Interviewer: The target is an (S)-ureidoglycine aminohydrolase cupin domain-containing protein.

Target sequence: MKNDQSRLVRIDAGPMKNPVPGKPRRPLSGDAAFRTVTAFEGNGGKAEAGVWESTAGVFQSNTTGYIEFGYIVEGSARLVDPDGTVHELTVGEAFVMPEGYTGRWEVDQFVKKIYFITRM

Starting nanobody: QVQLQESGGGLVQPGGSLRLSCAASGFTSSDYWMYWVRQAPGEGREWVSVIWVLDGSTYYADSVKGRFTIARDNVKNTLYLLMDSLKSDDTAVYYCAAGPASSAAFGLIDHWGQGTQVTVSS

Modelled complex:
Amino acid sequence: MKNDQSRLVRIDAGPMKNPVPGKPRRPLSGDAAFRTVTAFEGNGGKAEAGVWESTAGVFQSNTTGYIEFGYIVEGSARLVDPDGTVHELTVGEAFVMPEGYTGRWEVDQFVKKIYFITRM
Amino acid sequence: QVQLQESGGGLVQPGGSLRLSCAASGFTSSDYWMYWVRQAPGEGREWVSVIWVLDGSTYYADSVKGRFTIARDNVKNTLYLLMDSLKSDDTAVYYCAAGPASSAAFGLIDHWGQGTQVTVSS
């Protein structure tokens, strides 16, 4: 049932229930498959929190129009900035992709994150 | 600009069928997802079915699997939702939506239709 608007919303990073499938818009290699569960939507649809996961692949990020906070809960990935700087991300590591970030994800096997996004 | 317009909603008895349509225009490429998303009164939005326009792959939420069929007519640029074996729990406003393939279900859906009401009652 829908939660009362004045109540805490918890994010369950365990096995996904009814995930929405996805694919990278800009794949670079491999056949990464995304799965996403939305746990919270607020601020008139501009704010969202949930859980996202990807299988192996390399694909570009593009956060035009939004800012993303992410926290790795399973697996690992690299985020590579446009200047080539590599950020290794493993369980327990957090990141922010500022609005307009255009780095790439490199996923060797699998990665799962909790995320919060806000649209500009 | 992208425009989405739903039609085909209505009142139907349990066990009945409906076909929803979504006229779509203004897309400049095929690398996007199209969705049927529903919202019952006082409830959050629930995805129902999705199609990857580029390759035609289709997916269904567990609650509708086996009863609903998503289809797209590429010539008319129209998305359909064929709903069979309707139940009272299917009562909702049904939205056509579209967004990029890259991430979160609702937060990155860029375009929404106005919705069409489906009411299943005896």

Designer: Every structure, gain, loss and neutral result here is a computational estimate, not a measurement.

Interviewer: Numbering each chain sequentially, take binder glycine 107 to leucine. The glycine's backbone hydrogen-bonds to target Glu48 and Arg119. Does the mutation weaken the interaction?

Designer: No, the predicted interaction tightens, making this the current lead. Leu107 keeps those bonds and nestles against target Lys46, Ala47, Glu48, Ile117 and Arg119, probably filling space that glycine leaves empty.

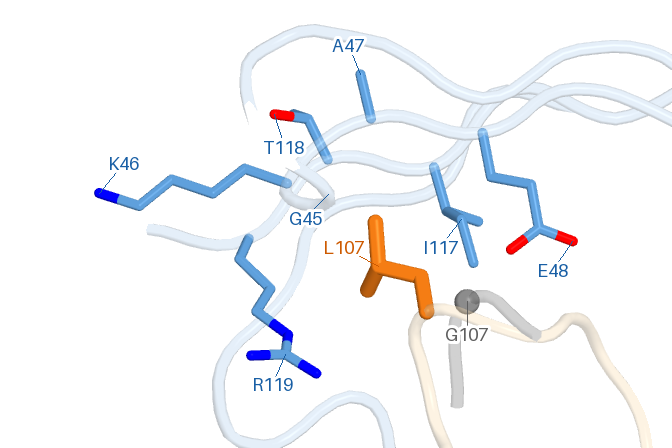
Glycine 107 (gray) to leucine (orange), with target residues including Lys46, Glu48, Ile117 and Arg119 in blue. The close-ups each come from a single predicted structure, whose polar contacts are dashed; the text goes by what most predictions agree on, which may be fewer bonds.

Interviewer: Binder Ala105 rests on target Tyr115. Would alanine 105 to arginine tighten or loosen the grip?

Designer: Neither, the predictions suggest. Arginine touches target Tyr115 and Ile117 and forms a salt bridge with Glu68, but repulsion from nearby Lys113 may cancel the benefit.

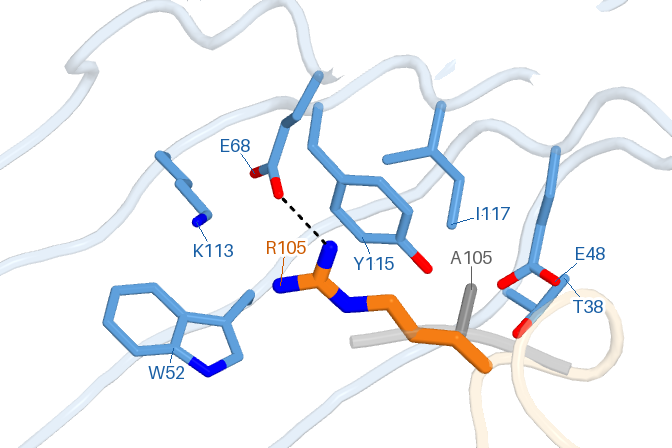
Alanine 105 to arginine, with target Glu68, Lys113 and Tyr115.

Interviewer: Suppose leucine 107 to phenylalanine is introduced, where leucine lies against target Glu48 and its neighbours. What happens?

Designer: Little change is expected. The ring reaches target Tyr66 and retains Lys46, Ile117 and Arg119, but loses Ala47 and Glu48, apparently an even trade. Leucine stays.

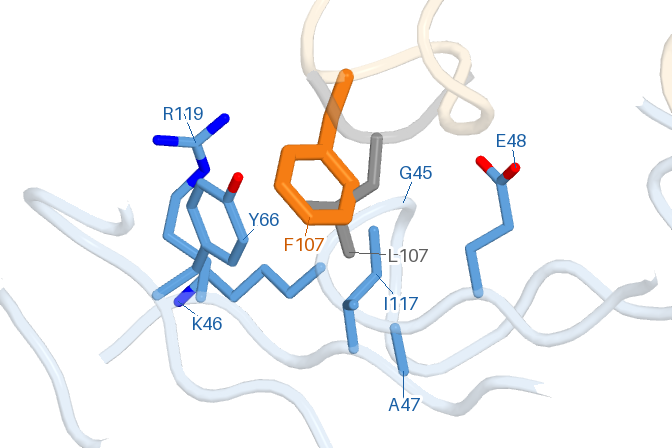
Leucine 107 to phenylalanine, with target Lys46, Tyr66, Ile117 and Arg119.

Interviewer: Binder Trp33 covers target Gly22 and Lys23, while binder Asp110 grazes target Arg119. After tryptophan 33 to aspartate and aspartate 110 to serine, how well does it bind?

Designer: Far less well, by prediction, and no reliable bound arrangement emerges. Losing the aromatic surface could matter, but this design cannot separate the mutations.

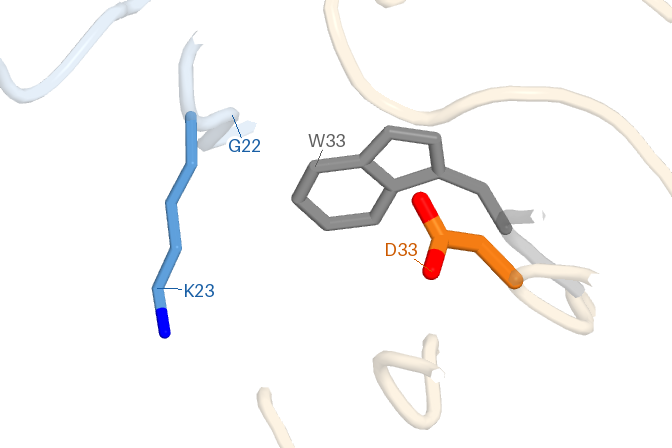
Tryptophan 33 to aspartate, with target Gly22 and Lys23.

Interviewer: Binder Asp55 forms a salt bridge with target Lys23. Binder Phe106 touches target Thr38 and makes a backbone hydrogen bond to Glu48. Do aspartate 55 to proline and phenylalanine 106 to isoleucine weaken the interaction?

Designer: Yes, the modelled interaction weakens. The backbone bond survives, but the salt bridge and Thr38 contact disappear. Either loss could be responsible.

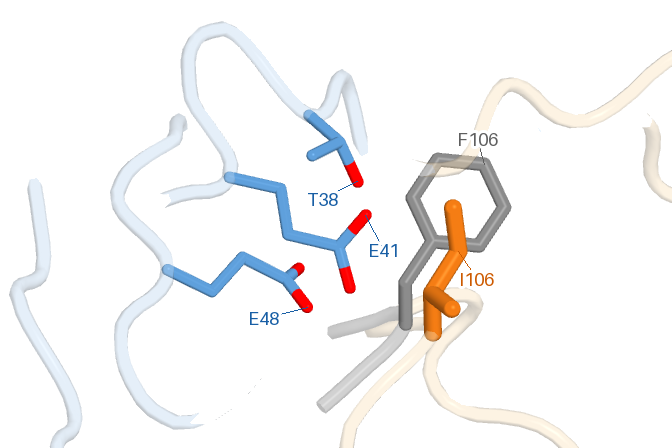
Phenylalanine 106 to isoleucine, with target Thr38, Glu41 and Glu48.

Interviewer: Would leucine 107 to isoleucine, at the contact with target Glu48 and Arg119, tighten or loosen the grip?

Designer: Loosen it, as modelled. The binder shifts, and isoleucine meets target Val20 and Thr36 without the former hydrogen bonds. Branching next to the backbone may fit the original site poorly.

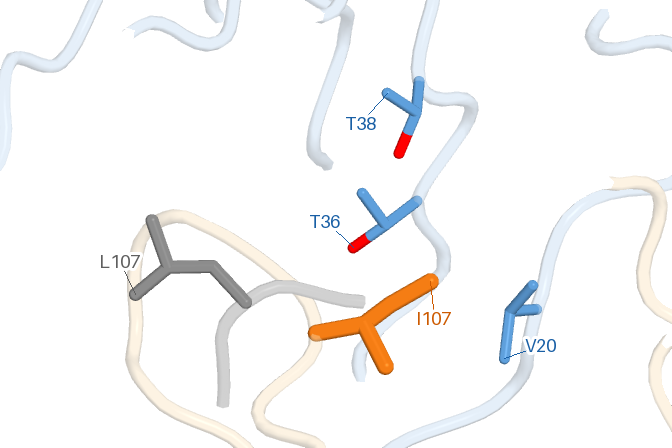
Leucine 107 to isoleucine, with target Val20 and Thr36, the old binder overlaid on the new pose.

Interviewer: Suppose tryptophan 33 to glutamate alone replaces the ring against target Gly22 and Lys23. What happens?

Designer: Predicted binding weakens sharply, leaving no dependable pose. This suggests that a negative charge, even near a lysine, cannot replace broad aromatic packing.

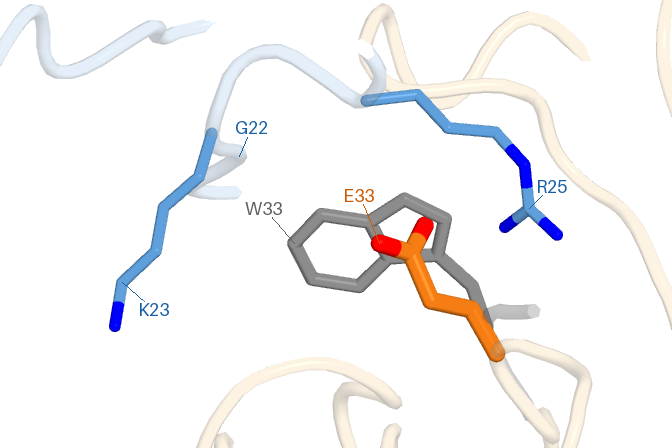
Tryptophan 33 to glutamate, with target Gly22, Lys23 and Arg25.

Interviewer: Binder Ser103 skims target Phe34 and Trp52, and binder Ala105 touches target Tyr115. After serine 103 to leucine and alanine 105 to leucine, how well does it bind?

Designer: Less well than the current lead, by prediction. Leu103 presses against target Phe34 and Trp52, and Leu105 against target Glu48 and Tyr115. The added contacts don't explain the decline.

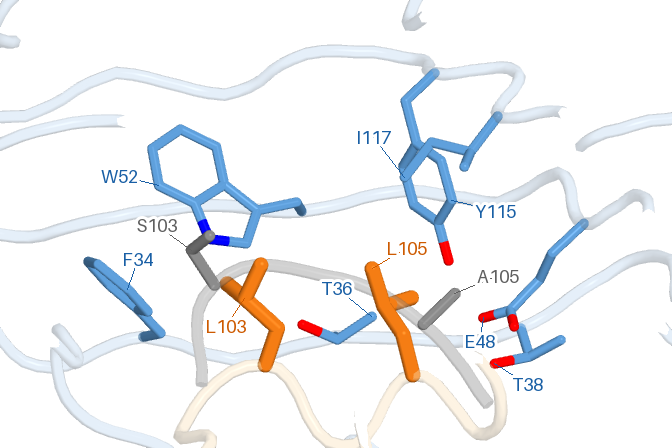
Serine 103 and alanine 105 to leucine, with target Phe34, Glu48, Trp52 and Tyr115.

Interviewer: Does phenylalanine 106 to tyrosine, at the contact with target Thr38 and Glu48, weaken the interaction?

Designer: No, the computed interaction is essentially unaffected. Tyrosine only brushes target Thr36, but binder Ala101 gains contact with target Arg25, perhaps compensating.

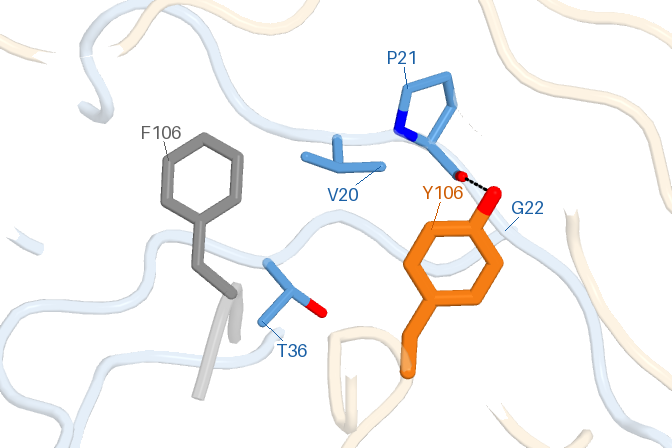
Phenylalanine 106 to tyrosine, with target Val20 and Thr36, the old binder overlaid on the new pose.

Interviewer: Binder Phe106 and Leu107 both hydrogen-bond to target Glu48. Would phenylalanine 106 to glutamine with leucine 107 to glycine tighten or loosen the grip?

Designer: It is predicted to loosen. In a shifted pose, glutamine meets target Phe34 and Trp52, while glycine hardly reaches Thr36 and Glu48. Losing leucine's packing probably contributes, though glutamine's share is unknown.

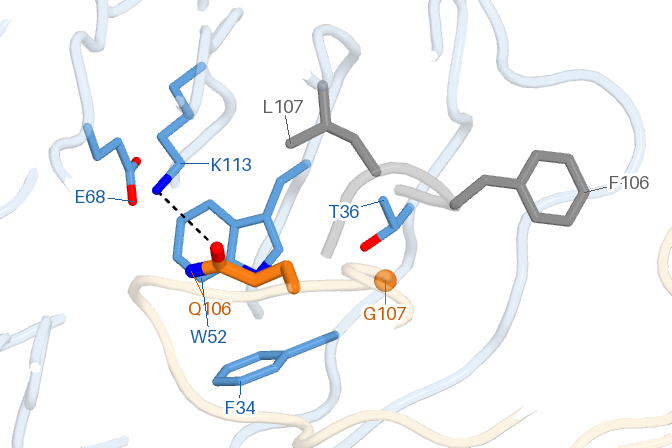
Phenylalanine 106 to glutamine and leucine 107 to glycine, with target Phe34, Thr36 and Trp52, the old binder overlaid on the new pose.

Interviewer: Suppose proline 100 to glutamate accompanies phenylalanine 106 to tyrosine. The proline leans on target Arg25, the phenylalanine on Thr38. What happens?

Designer: Predicted binding hardly changes, although the binder moves. Glutamate finds no lasting partner, while tyrosine lies against target Trp52 and Tyr115 and hydrogen-bonds to Glu68 and Lys113. Gains and losses seem to balance.

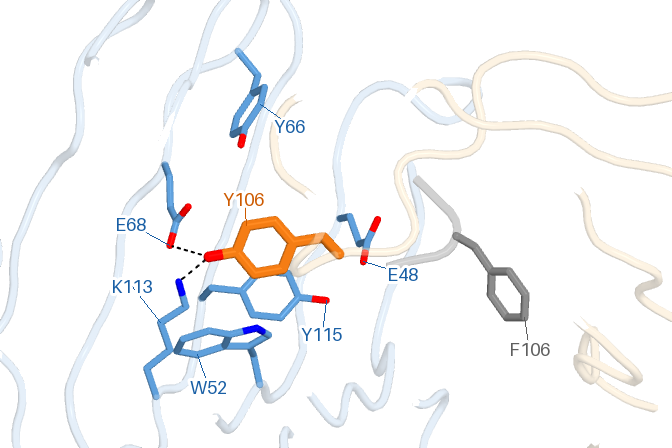
Phenylalanine 106 to tyrosine, with target Trp52, Glu68, Lys113 and Tyr115, the old binder overlaid on the new pose.

Interviewer: Binder Ile109 has no stable target contact, and Ser103 just reaches target Phe34 and Trp52. After serine 103 to leucine and isoleucine 109 to aspartate, how well does it bind?

Designer: Much less well, the predictions say, with no trustworthy pose. The mutations might disturb their own loop, CDR3, but neither can be singled out.

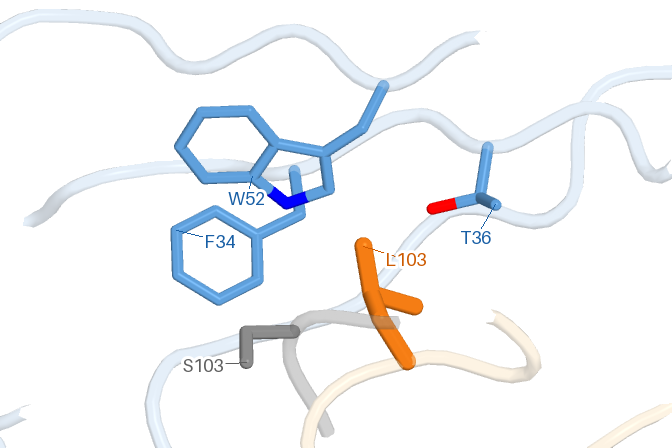
Serine 103 to leucine, with target Phe34 and Trp52, the variant overlaid on the earlier pose.

Interviewer: In the current lead, Asp31 of CDR1 only grazes target Arg25. Does aspartate 31 to tyrosine weaken the interaction?

Designer: No, the predicted interaction tightens greatly, and Tyr31 joins Leu107 in the current lead. It hydrogen-bonds to the backbone of target Pro24 and rests against Pro27, while binder Ala101 gains contact with target Lys23 and Pro24. Aromatic rings pair well with proline, which may explain the gain.

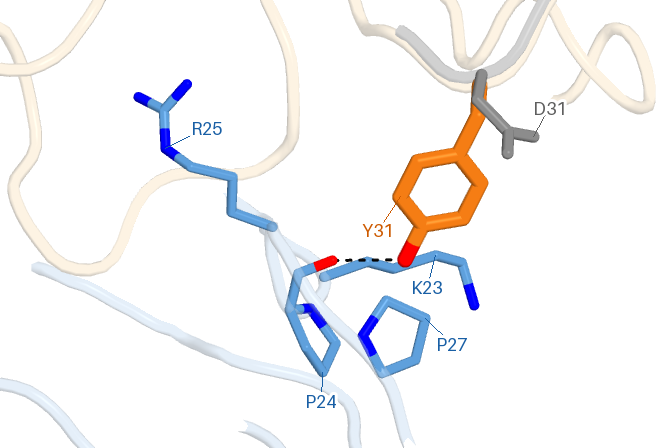
Aspartate 31 to tyrosine, with target Pro24, Arg25 and Pro27, the old binder overlaid on the new pose.

Interviewer: Binder Leu107 still contacts target Lys46, Glu48, Ile117 and Arg119. Would leucine 107 to glycine now tighten or loosen the grip?

Designer: Loosen it greatly, as computed. Glycine keeps only the backbone bond to Arg119, so leucine's packing appears important even with Tyr31 present.

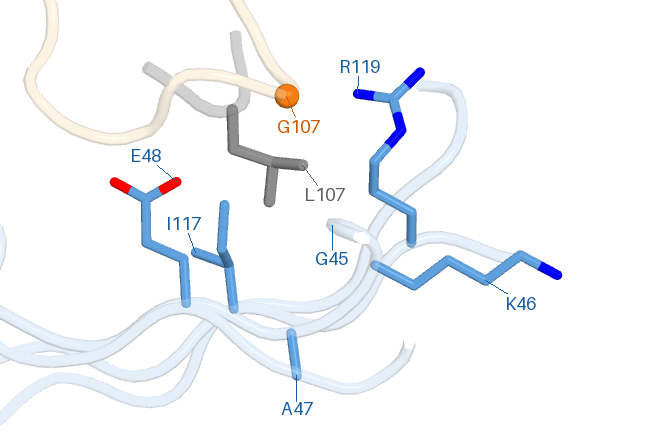
Leucine 107 to glycine, with target Lys46, Glu48, Ile117 and Arg119.

Interviewer: Suppose leucine 107 to histidine is introduced at that same patch. What happens?

Designer: Binding is expected to fall steeply. Histidine touches target Val20 instead, and its neighbours lose their hold on target Glu48 and Ile117. Since phenylalanine is tolerated, polarity seems a likelier cause than size.

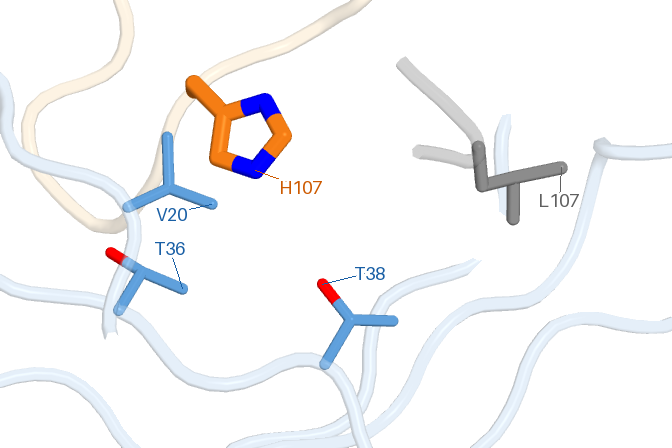
Leucine 107 to histidine, with target Val20, Thr36 and Thr38, the old binder overlaid on the new pose.

Interviewer: Binder Ser102 lightly touches target Gly22, Lys23 and Phe34, and binder Ala104 skims target Thr36 and Tyr115. After serine 102 to aspartate and alanine 104 to glycine, how well does it bind?

Designer: Better, by prediction, so both enter the current lead. Aspartate forms a salt bridge with target Arg26 and hydrogen-bonds to the Arg25 backbone, while glycine's backbone bonds to target Thr36. Charge pairing and added flexibility may both help, but their effects aren't separated.

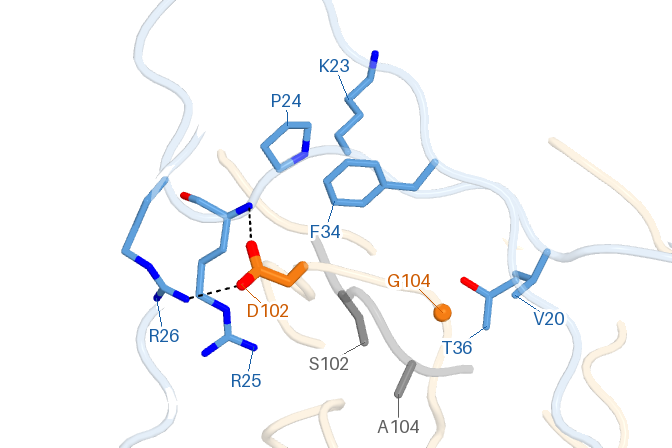
Serine 102 to aspartate and alanine 104 to glycine, with target Arg25, Arg26 and Thr36.

Interviewer: Which design is best overall?

Designer: The one carrying Tyr31, Asp102, Gly104 and Leu107, predicted to bind far better than the start: QVQLQESGGGLVQPGGSLRLSCAASGFTSSYYWMYWVRQAPGEGREWVSVIWVLDGSTYYADSVKGRFTIARDNVKNTLYLLMDSLKSDDTAVYYCAAGPADSGAFLLIDHWGQGTQVTVSS

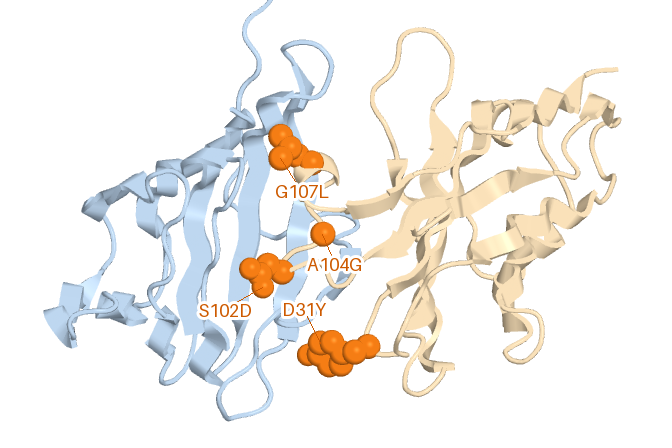
The final complex, with the target pale blue, the binder pale orange and the mutated side chains as orange spheres.

Interviewer: What does this target want from a binder?

Designer: The predictions favor aromatic rings along the target's proline-rich stretch from Asn18 to Pro27: binder Tyr31 and Trp33, supported by the unchanged Trp47, Trp52 and Tyr59. At binder position 107 they favor leucine or phenylalanine against target Lys46, Ile117 and Arg119. They also favor binder Asp102 and Gly104 together, facing target Arg26 and Thr36.

They disfavor an acid at binder position 33, and glycine, isoleucine or histidine at 107. Both designs containing Leu103 fare worse, though it never appears alone. Arginine at 105 and tyrosine at 106 are merely tolerated, so a new contact need not mean tighter predicted binding.